Designing an antibody Fv against an ArsR/SmtB family transcription factor

The target is a metalloregulator of the ArsR/SmtB transcription factor family from Chloroflexota, possibly a single domain of it. The binding site is a patch of helices and loops that mixes hydrophobic and charged side chains.

Target sequence: MESEQYEECLMLLKAVADESRLRMVGLMSERAYTVSEMANVFNLTEPTVSHHVSKLHAAGLLRLRMEGNQRFYSINEKRLATLKAYVNGIEKLPTRAEKAKLDTAWIEALEWSEADKKVLRDYTANGKLTQLPVKTAKFLVVLKWLLTKFEPGTHYTEKQVNAILGSAHEDFATLRRSMVDYGYMRRERGGGDYWLTPEDEKSS

The binder is an antibody Fv, made of heavy chain (HC) and light chain (LC) variable domains. Numbering runs sequentially along each chain, and residues labelled HC or LC are the binder's.

Starting design: VH: QVQLVQSGAEVKKPGASVKVSCKASGYGSTDLLIHWVRQAPGQRLEWMGWIQIGSVGTKYSQKFQGRVTITRDTSASTAYMELSSLRSEDTAVYYCAGLNLGSEDATSLVYWGQGTLVTVSS VL: DIQMTQSPSTLSASVGDRVTITCRASQSIRDNLAWYQQKPGKAPKLLIYDASSLHSGVPSRFSGSGSGTEFTLTISSLQPDDFATYYCQQDYRYKVTFGQGTKVEIK

A model of the two together, with the target as the first chain:
């Protein structure tokens, strides 16, 4: 995941490398704002502000909150902290070859296709997910990996499922719901008992 | 390389069901994700759901939940879409479209079947 | 649900014209946008994926740009083969939504 970390750092830096966007980051760190409010503060047109907000939002630096018809944007503090951490250690960012060898040995040992391994390289660091893929095809590869953490034929409580998934990513509820929704795991009505869908079953 | 070949056109009466097949070839050992998409005359494309050919994974569009069943026969490399309780507004061309899982170049619907016209009339 | 809105709905143009089609998402989809060309009686054909990446075998006169909520498909010099309907499509957050289409017609 060193290549994704390096590219993520570059993407975040590019997102804030603009005078207007830097000022907007500062403003949205204080409270949530609408595009109209920011246009007034900076004496810019709403299309101009919307353009800048879209660039910051595409980089994941903003949170959007809907109140009625209005869109309120504020800083995603976790993503801003990620950027700060990258900048604080910018001279220590590992080369792709050095860090990738250490972080990806477990991936290279898998008897998986090269395409699937690439998804794992891109979305994991230190054996944990760095983010959830937003595209279905990549997300299903991540789920395939997470499913290997469960034993076929074993039943789990929801707390046990959450603990296993939580070791890989903080949003274990999304992962758990997706595994059930997509049919990779089954769950008893009432929600206390989970198990892997047996591989010999066909969807029909 | 990858080819998706669909079953032929169907004419159905309201209240009936239709099952359209989509046979995949040329995808090698990588699992294939097949989406079902329909297009009524003069209308936009409408997503119905997806299925993996080589695993149990499925997902349905909320609009079609309860009326659509998407299945597969892994040994035949074939996905199926069955739509029940047909109405005249279900008259459309039904497409299967897909991509290889994990492929960087195929993160979108690269492979398309030829389409299956389903006509629902009295 | 993420709504995709294309503009214009119909566009009249001549061979050689520069054509621009816009697609707007109701919320950020980052760069998770594809463009398709569809001719009557045919399945859609992928042109652009990830907002700006040209699919293999697609002529270089096609280009895509944008991120977040606003996206553009550009045909730099329209050819006779380019008269068709164009759709944008998003797959952010595991659901698929298409725009309503833009028909490019001979002027």
């Amino acid at each position: 995941m060193e290549s994704e970390q390096y590219e993520e750092c570059l993407m975040l830096l590019k997102a804030v490398a603009d005078e207007s966007r830097l000022r907007m980051v500062g403003l949205m760190s204080e409270r949530a704002y609408t595009v109209s409010e920011m246009a007034n503060v900076f004496n810019l047109t709403e299309p101009t502000v919307s353009h800048h907000v879209s660039k910051l939002h595409a980089a994941g630096l903003l949170r959007l909150r809907m109140e009625g018809n209005q869109r309120f944007y504020s800083i995603n503090e976790k993503r801003l902290a990620t950027l700060k951490a990258y900048v604080n250690g910018i001279e220590k960012l590992p080369t792709r070859a050095e860090k990738a060898k250490l972080d990806t040995a477990w991936i290279e040992a898998l008897e998986w296709s090269e395409a699937d391994k690439k998804v794992l390289r891109d979305y994991t660091a230190n054996g944990k997910l760095t983010q959830l893929p937003v595209k279905t095809a990549k997300f299903l590869v991540v789920l395939k990996w997470l499913l290997t953490k469960f034993e076929p034929g074993t039943h789990y409580t929801e707390k046990q499922v959450n603990a296993i998934l939580g070791s890989a990513h903080e949003d274990f509820a999304t992962l758990r719901r997706s595994m059930v929704d997509y049919g990779y795991m089954r769950r008893e009505r009432g929600g206390g008992d989970y198990w892997l869908t047996p591989e010999d079953e066909k969807s029909s | 390389q990858v080819q998706l070949v669909q079953s032929g056109a169907e004419v159905k009466k309201p209240g009936a069901s239709v099952k359209v097949s989509c046979k995949a070839s040329g995808y090698g050992s990588t699992d294939l994700l097949i989406h079902w998409v329909r297009q009524a005359p003069g209308q936009r494309l409408e997503w119905m759901g997806w299925i993996q050919i080589g695993s149990v994974g499925t997902k349905y569009s909320q609009k079609f939940q309860g009326r659509v069943t998407i299945t597969r026969d892994t040994s035949a490399s074939t996905a199926y879409m069955e739509l029940s309780s047909l109405r005249s507004e279900d008259t459309a061309v039904y497409y299967c479209a897909g991509l290889n899982l994990g492929s960087e170049d195929a993160t979108s619907l690269v492979y398309w079947g030829q389409g299956t016209l389903v006509t629902v009339s009295s | 649900d993420i709504q995709m809105t294309q503009s214009p709905s119909t566009l009249s143009a001549s061979v050689g014209d520069r054509v621009t089609i816009t697609c707007r998402a109701s919320q950020s989809i980052r760069d998770n946008l594809a463009w398709y060309q569809q001719k009557p009686g045919k399945a859609p054909k992928l042109l652009i994926y990830d907002a700006s990446s040209l699919h293999s075998g697609v002529p270089s006169r096609f280009s895509g740009s944008g991120s977040g909520t606003e996206f553009t498909l550009t045909i730099s010099s329209l050819q006779p083969d380019d008269f068709a309907t164009y759709y944008c499509q998003q797959d952010y957050r595991y659901k698929v939504t298409f725009g309503q289409g833009t028909k490019v017609e001979i002027k």

At the start, HC Leu33, Trp50, Gln52 and Leu101 gather around target Leu140, while HC Val56, Thr58 and Lys59, in CDR-H2, meet the target stretch from Asp181 to Tyr184. The LC holds the target loop from Pro133 to Lys135, with LC Asp50 and Asp91 forming salt bridges to the lysine.

All structures and binding outcomes here are computed rather than measured. Each variant is built on, and compared with, the best design so far, called the incumbent.

1. How would HC V56L change the binder's engagement with the target? It is predicted to weaken engagement. HC Val56 rests against the ring of target Tyr184. Leucine is also hydrophobic, but it is longer and branches farther from the backbone, so it may fit this spot less well. The variant cannot be placed reliably on the target, which leaves that explanation tentative. The starting design remains the incumbent.

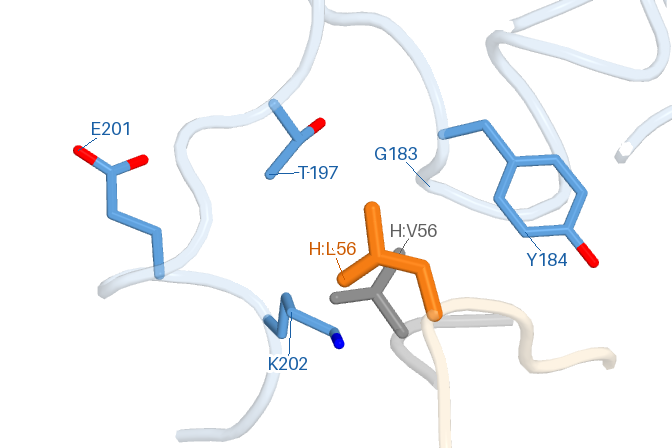
HC V56L near target Gly183, Tyr184 and Lys202, with the old side chain gray, the new one orange and target residues blue. Only one of the repeated predictions is pictured each time, with dashes for its possible hydrogen bonds; the text goes by what most predictions agree on, which may be fewer bonds.

2. What binding outcome is expected of LC D91E relative to the incumbent? Binding is likely improved. In CDR-L3, LC Asp91 pairs with target Lys135, whereas glutamate hydrogen bonds to the backbone and side chain of target Thr136. The extra methylene seems to bring the carboxylate within reach of these partners, outweighing the loss of the salt bridge and of the hydrogen bond from LC Asn32 to target Lys135. This variant becomes the incumbent.

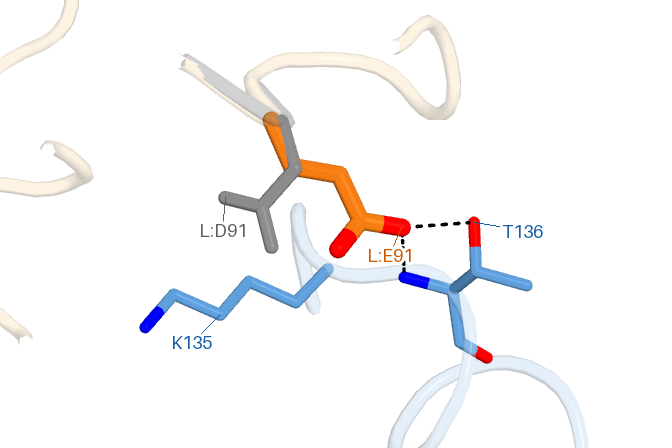
LC D91E beside target Lys135 and Thr136.

3. Does HC V56K + HC G57L + HC K59N + LC N32M reduce binding to the target? Yes, predicted binding falls sharply. In the incumbent, HC Val56 lies against target Tyr184 and Lys202, HC Gly57 grazes target Tyr182 and Tyr184, HC Lys59 pairs with target Asp181, and LC Asn32 leans on target Lys135. No dependable complex emerges for the variant. Charge repulsion, crowding at the former glycine and a missing salt bridge are all plausible, but no single edit can be blamed. None is kept.

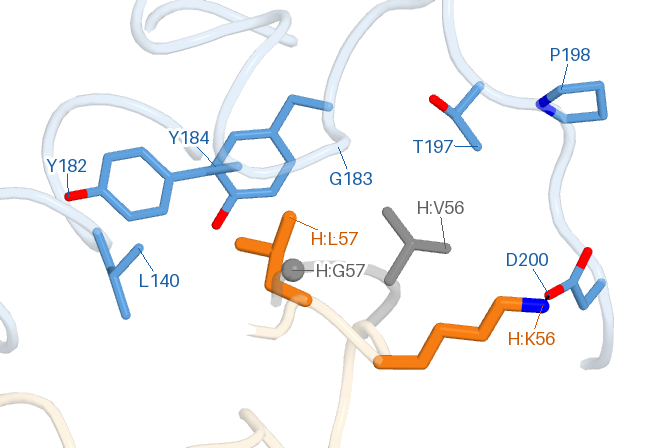
HC V56K + HC G57L near target Leu140, Tyr182 and Tyr184.

4. Does HC L33F make this Fv a weaker binder? Yes, it is predicted to be far weaker. HC Leu33, in CDR-H1, sits against target Ala137 and Leu140 on a helix face. A rigid phenyl ring may be too bulky for that space, although the variant's placement is too uncertain to show a clash. Leucine stays.

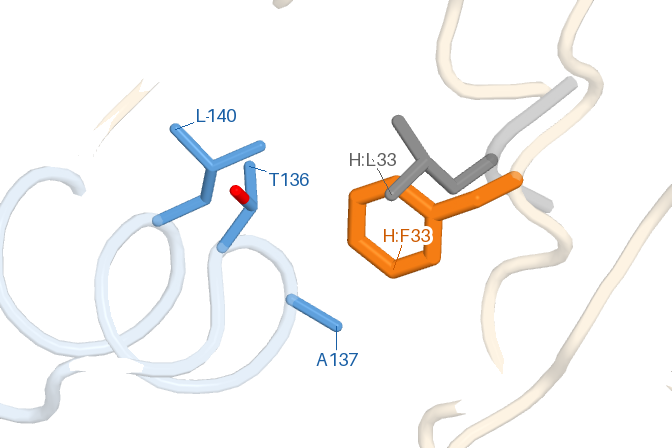
HC L33F with target Thr136, Ala137 and Leu140.

5. Does the HC L33H + HC G57R + LC R93Q + LC Y94H variant show enhanced affinity over the incumbent? No, its predicted affinity is greatly diminished. The edits put a polar ring at the hydrophobic HC Leu33 contact and a long, charged side chain at HC Gly57. They also replace LC Arg93 and Tyr94, whose backbones hydrogen bond to that of target Val134, with the tyrosine also touching target Phe139. Without a trustworthy structure for the variant, the cause stays unresolved. The incumbent stands.

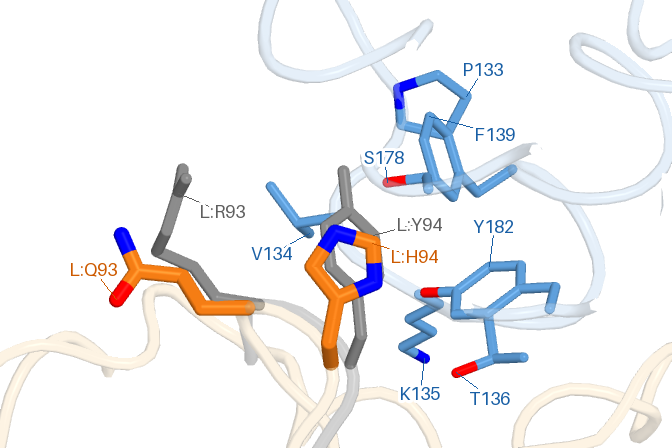
LC Y94H + LC R93Q, laid onto the earlier design's pose, near target Pro133, Val134, Lys135 and Phe139.

6. How would HC L33I + LC Y92Q change engagement with the target? Modelled engagement becomes much weaker. HC Ile33 still meets target Ala137 and Leu140, as leucine does. LC Gln92, however, only brushes target Val134, against which the tyrosine rests, and LC Arg93 loses its backbone hydrogen bond to that valine. LC Tyr94 gains contact with target Tyr182. A loosened CDR-L3 is a reasonable inference, but the isoleucine may also contribute. Both edits are dropped.

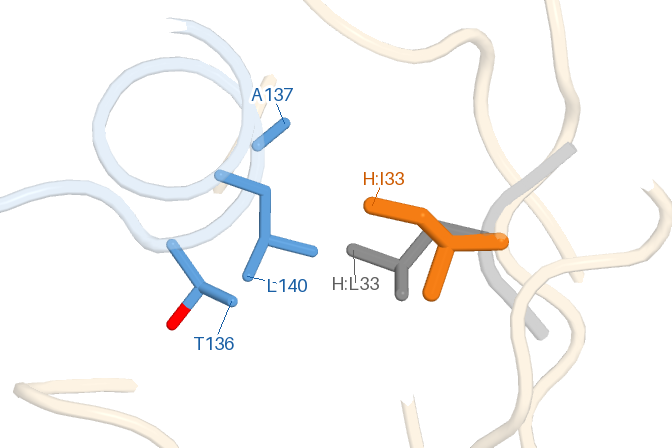
HC L33I with target Thr136, Ala137 and Leu140.

7. What is the expected outcome of HC T58I relative to the incumbent? Binding is likely comparable. HC Thr58 and target Tyr182 are hydrogen bonded backbone to backbone, and isoleucine preserves the bond. A main-chain contact probably explains why exchanging these similarly branched side chains matters so little. The incumbent keeps its threonine.

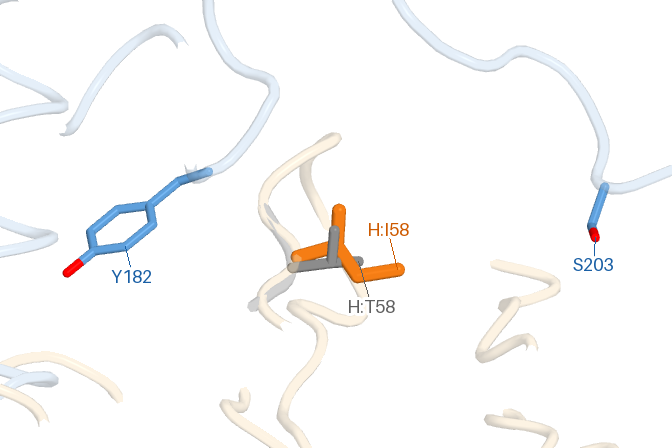
HC T58I beside target Tyr182 and Ser203.

8. Does HC K59V reduce binding to the target? Yes, it reduces predicted binding. HC Lys59 both lies against target Tyr182 and forms a salt bridge with target Asp181, and valine retains only the tyrosine contact. Elsewhere, HC Val56 trades target Lys202 for Thr197, and LC Tyr94 trades target Lys135 for Tyr182. The lost charge pair is the likeliest cost, and lysine is retained.

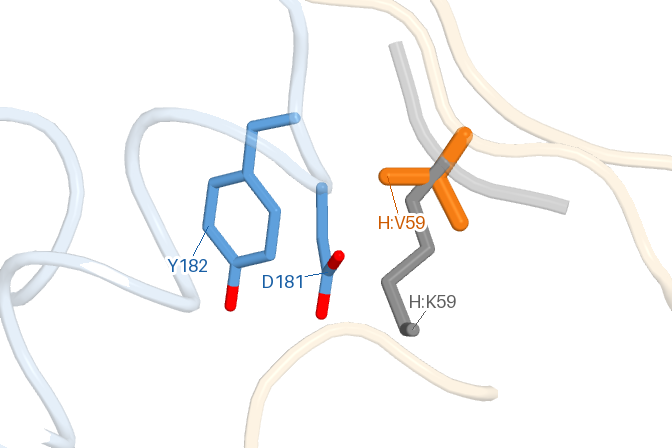
HC K59V beside target Asp181 and Tyr182.

9. Does HC L33F + HC S103L make the Fv a weaker binder? Yes, a far weaker one in the prediction. HC Ser103, in CDR-H3, has no consistent target contact to lose, while HC Leu33 touches target Ala137 and Leu140. The variant has no reliable bound arrangement. Since the phenylalanine alone causes a large drop in variant 4, it could account for this one, leaving the effect of HC S103L unknown. Neither edit goes forward.

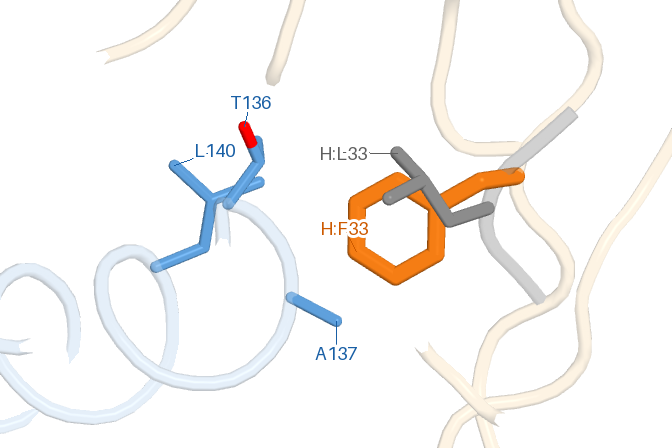
HC L33F near target Thr136, Ala137 and Leu140.

10. Does the HC T107K + LC Y94R variant show enhanced affinity over the incumbent? Yes, its computed affinity is enhanced. LC Arg94 keeps the tyrosine's hydrogen bonds to the backbone of target Pro133 and Val134 and its packing against target Val134, Lys135 and Phe139, and it also reaches target Thr136. Arginine's long aliphatic stem and polar tip appear able to do the tyrosine's work. HC Lys107 just skims target Lys135, where threonine has no stable contact. Although the contacts point toward the arginine, the edits are not separated, and both enter the incumbent.

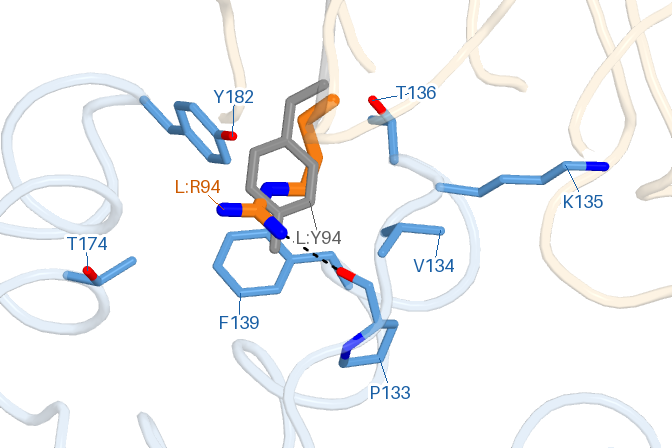
LC Y94R among target Pro133, Val134, Lys135, Thr136 and Phe139.

11. How would LC E91D change the binder's engagement? It weakens predicted engagement. LC Glu91 lies along target Lys135 and hydrogen bonds to target Thr136. The shorter aspartate makes only glancing contact with target Val134 and Lys135, without recovering its original salt bridge. LC Arg94 also loses packing against those residues, as does HC Leu33 against target Thr136. Together with variant 2, this suggests that reach matters here, since the charge is the same. Glutamate stays.

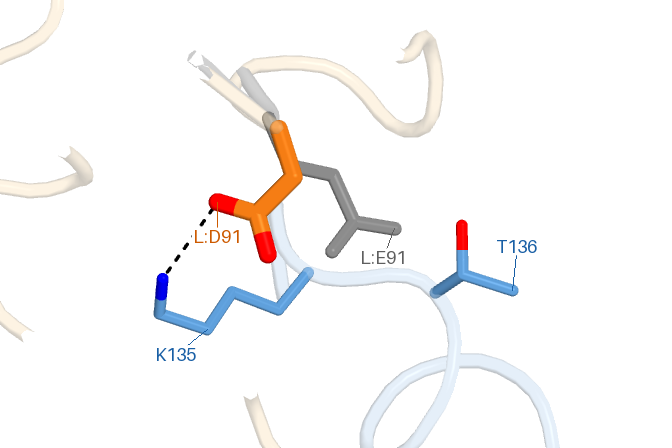
LC E91D beside target Lys135 and Thr136.

12. What binding outcome is expected of HC L101F? Binding is likely impaired relative to the incumbent. HC Leu101, in CDR-H3, touches target Ala137, and phenylalanine spreads across target Ala137, Leu140 and Val141. The broader contact does not explain the decline, though the ring might strain the packing around it. The edit is set aside.

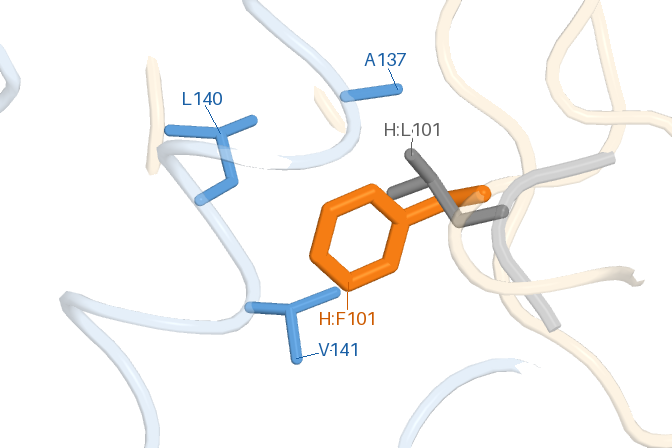
HC L101F with target Ala137, Leu140 and Val141.

13. Does HC Q52E + HC S55D + HC G102K + HC A106L reduce binding to the target? No, it increases predicted binding. HC Glu52 keeps glutamine's contact with target Leu140 and hydrogen bond to target Tyr184, and adds a salt bridge to target Lys144. The other positions begin with only marginal contacts. Now HC Asp55 also pairs with target Lys144, HC Lys102 pairs with target Asp116, and HC Leu106 covers target Ala137 and Lys138. Some packing is lost, between HC Leu33 and target Leu140 and between LC Arg94 and target Val134 and Lys135. Better charge matching plausibly outweighs this, but the credit belongs to the set, which is carried forward whole.

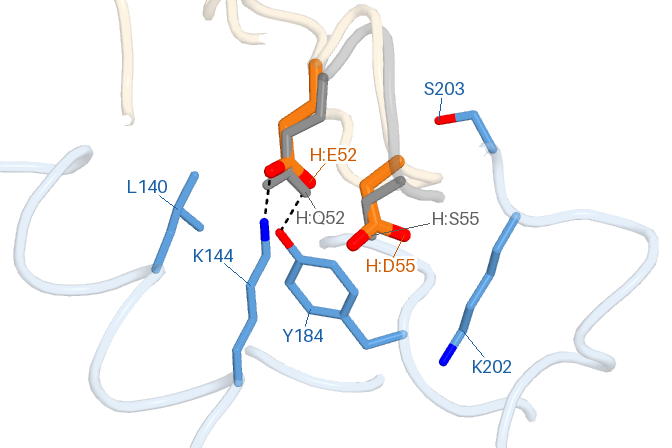
HC Q52E + HC S55D near target Leu140, Lys144 and Tyr184.

14. Does HC D55G make the Fv a weaker binder? Yes, it is modelled as weaker. Glycine gives up the salt bridge from HC Asp55 to target Lys144 and makes no lasting contact of its own, although HC Leu33 regains target Leu140. This supports a role for the charge pair, though added loop flexibility may also be costly. Aspartate is kept.

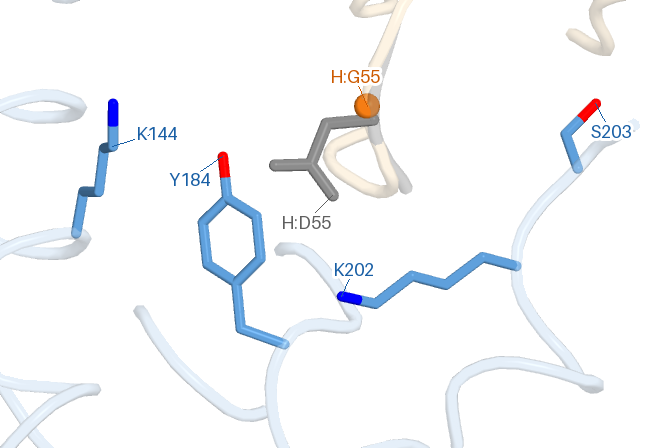
HC D55G near target Lys144 and Tyr184.

The best design overall is variant 13, predicted to bind far better than the start and modelled with a confident interface. It carries Q52E + S55D + G102K + A106L + T107K on the HC and D91E + Y94R on the LC.

Final design: VH: QVQLVQSGAEVKKPGASVKVSCKASGYGSTDLLIHWVRQAPGQRLEWMGWIEIGDVGTKYSQKFQGRVTITRDTSASTAYMELSSLRSEDTAVYYCAGLNLKSEDLKSLVYWGQGTLVTVSS VL: DIQMTQSPSTLSASVGDRVTITCRASQSIRDNLAWYQQKPGKAPKLLIYDASSLHSGVPSRFSGSGSGTEFTLTISSLQPDDFATYYCQQEYRRKVTFGQGTKVEIK

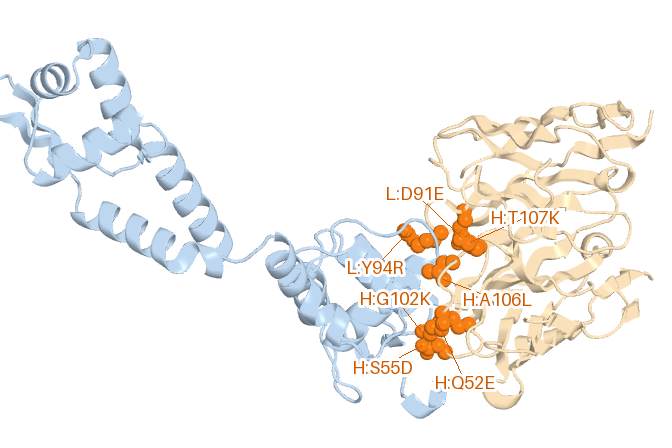
The whole final complex, with the target pale blue, the binder pale orange and side chains that differ from the start as orange spheres.

The predictions favor a binder that covers this target's hydrophobic patch and matches the charges around it. HC Trp50 lies over target Thr136, Leu140 and Tyr182, leucines at HC 101 and 106 meet target Ala137, and a compact valine at HC 56 meets target Tyr184. Around them, acids at HC 52 and 55 face target Lys144, and lysines at HC 59 and 102 face target Asp181 and Asp116, respectively. Of these charges, only HC Asp55 and Lys59 are supported by single edits. HC 58 binds through its backbone and accepts threonine or isoleucine.

Along target Pro133 to Thr136, the predictions favor glutamate's reach at LC 91. The favored design also has an acid at LC 50 for target Lys135, tyrosine at LC 92 against target Val134, and backbone hydrogen bonds from LC 93 and 94, with a long, polar-tipped side chain at the latter. The predictions argue against phenylalanine at HC 33 or 101, leucine at HC 56, a shorter acid at LC 91, and removing the charge at HC 55 or 59.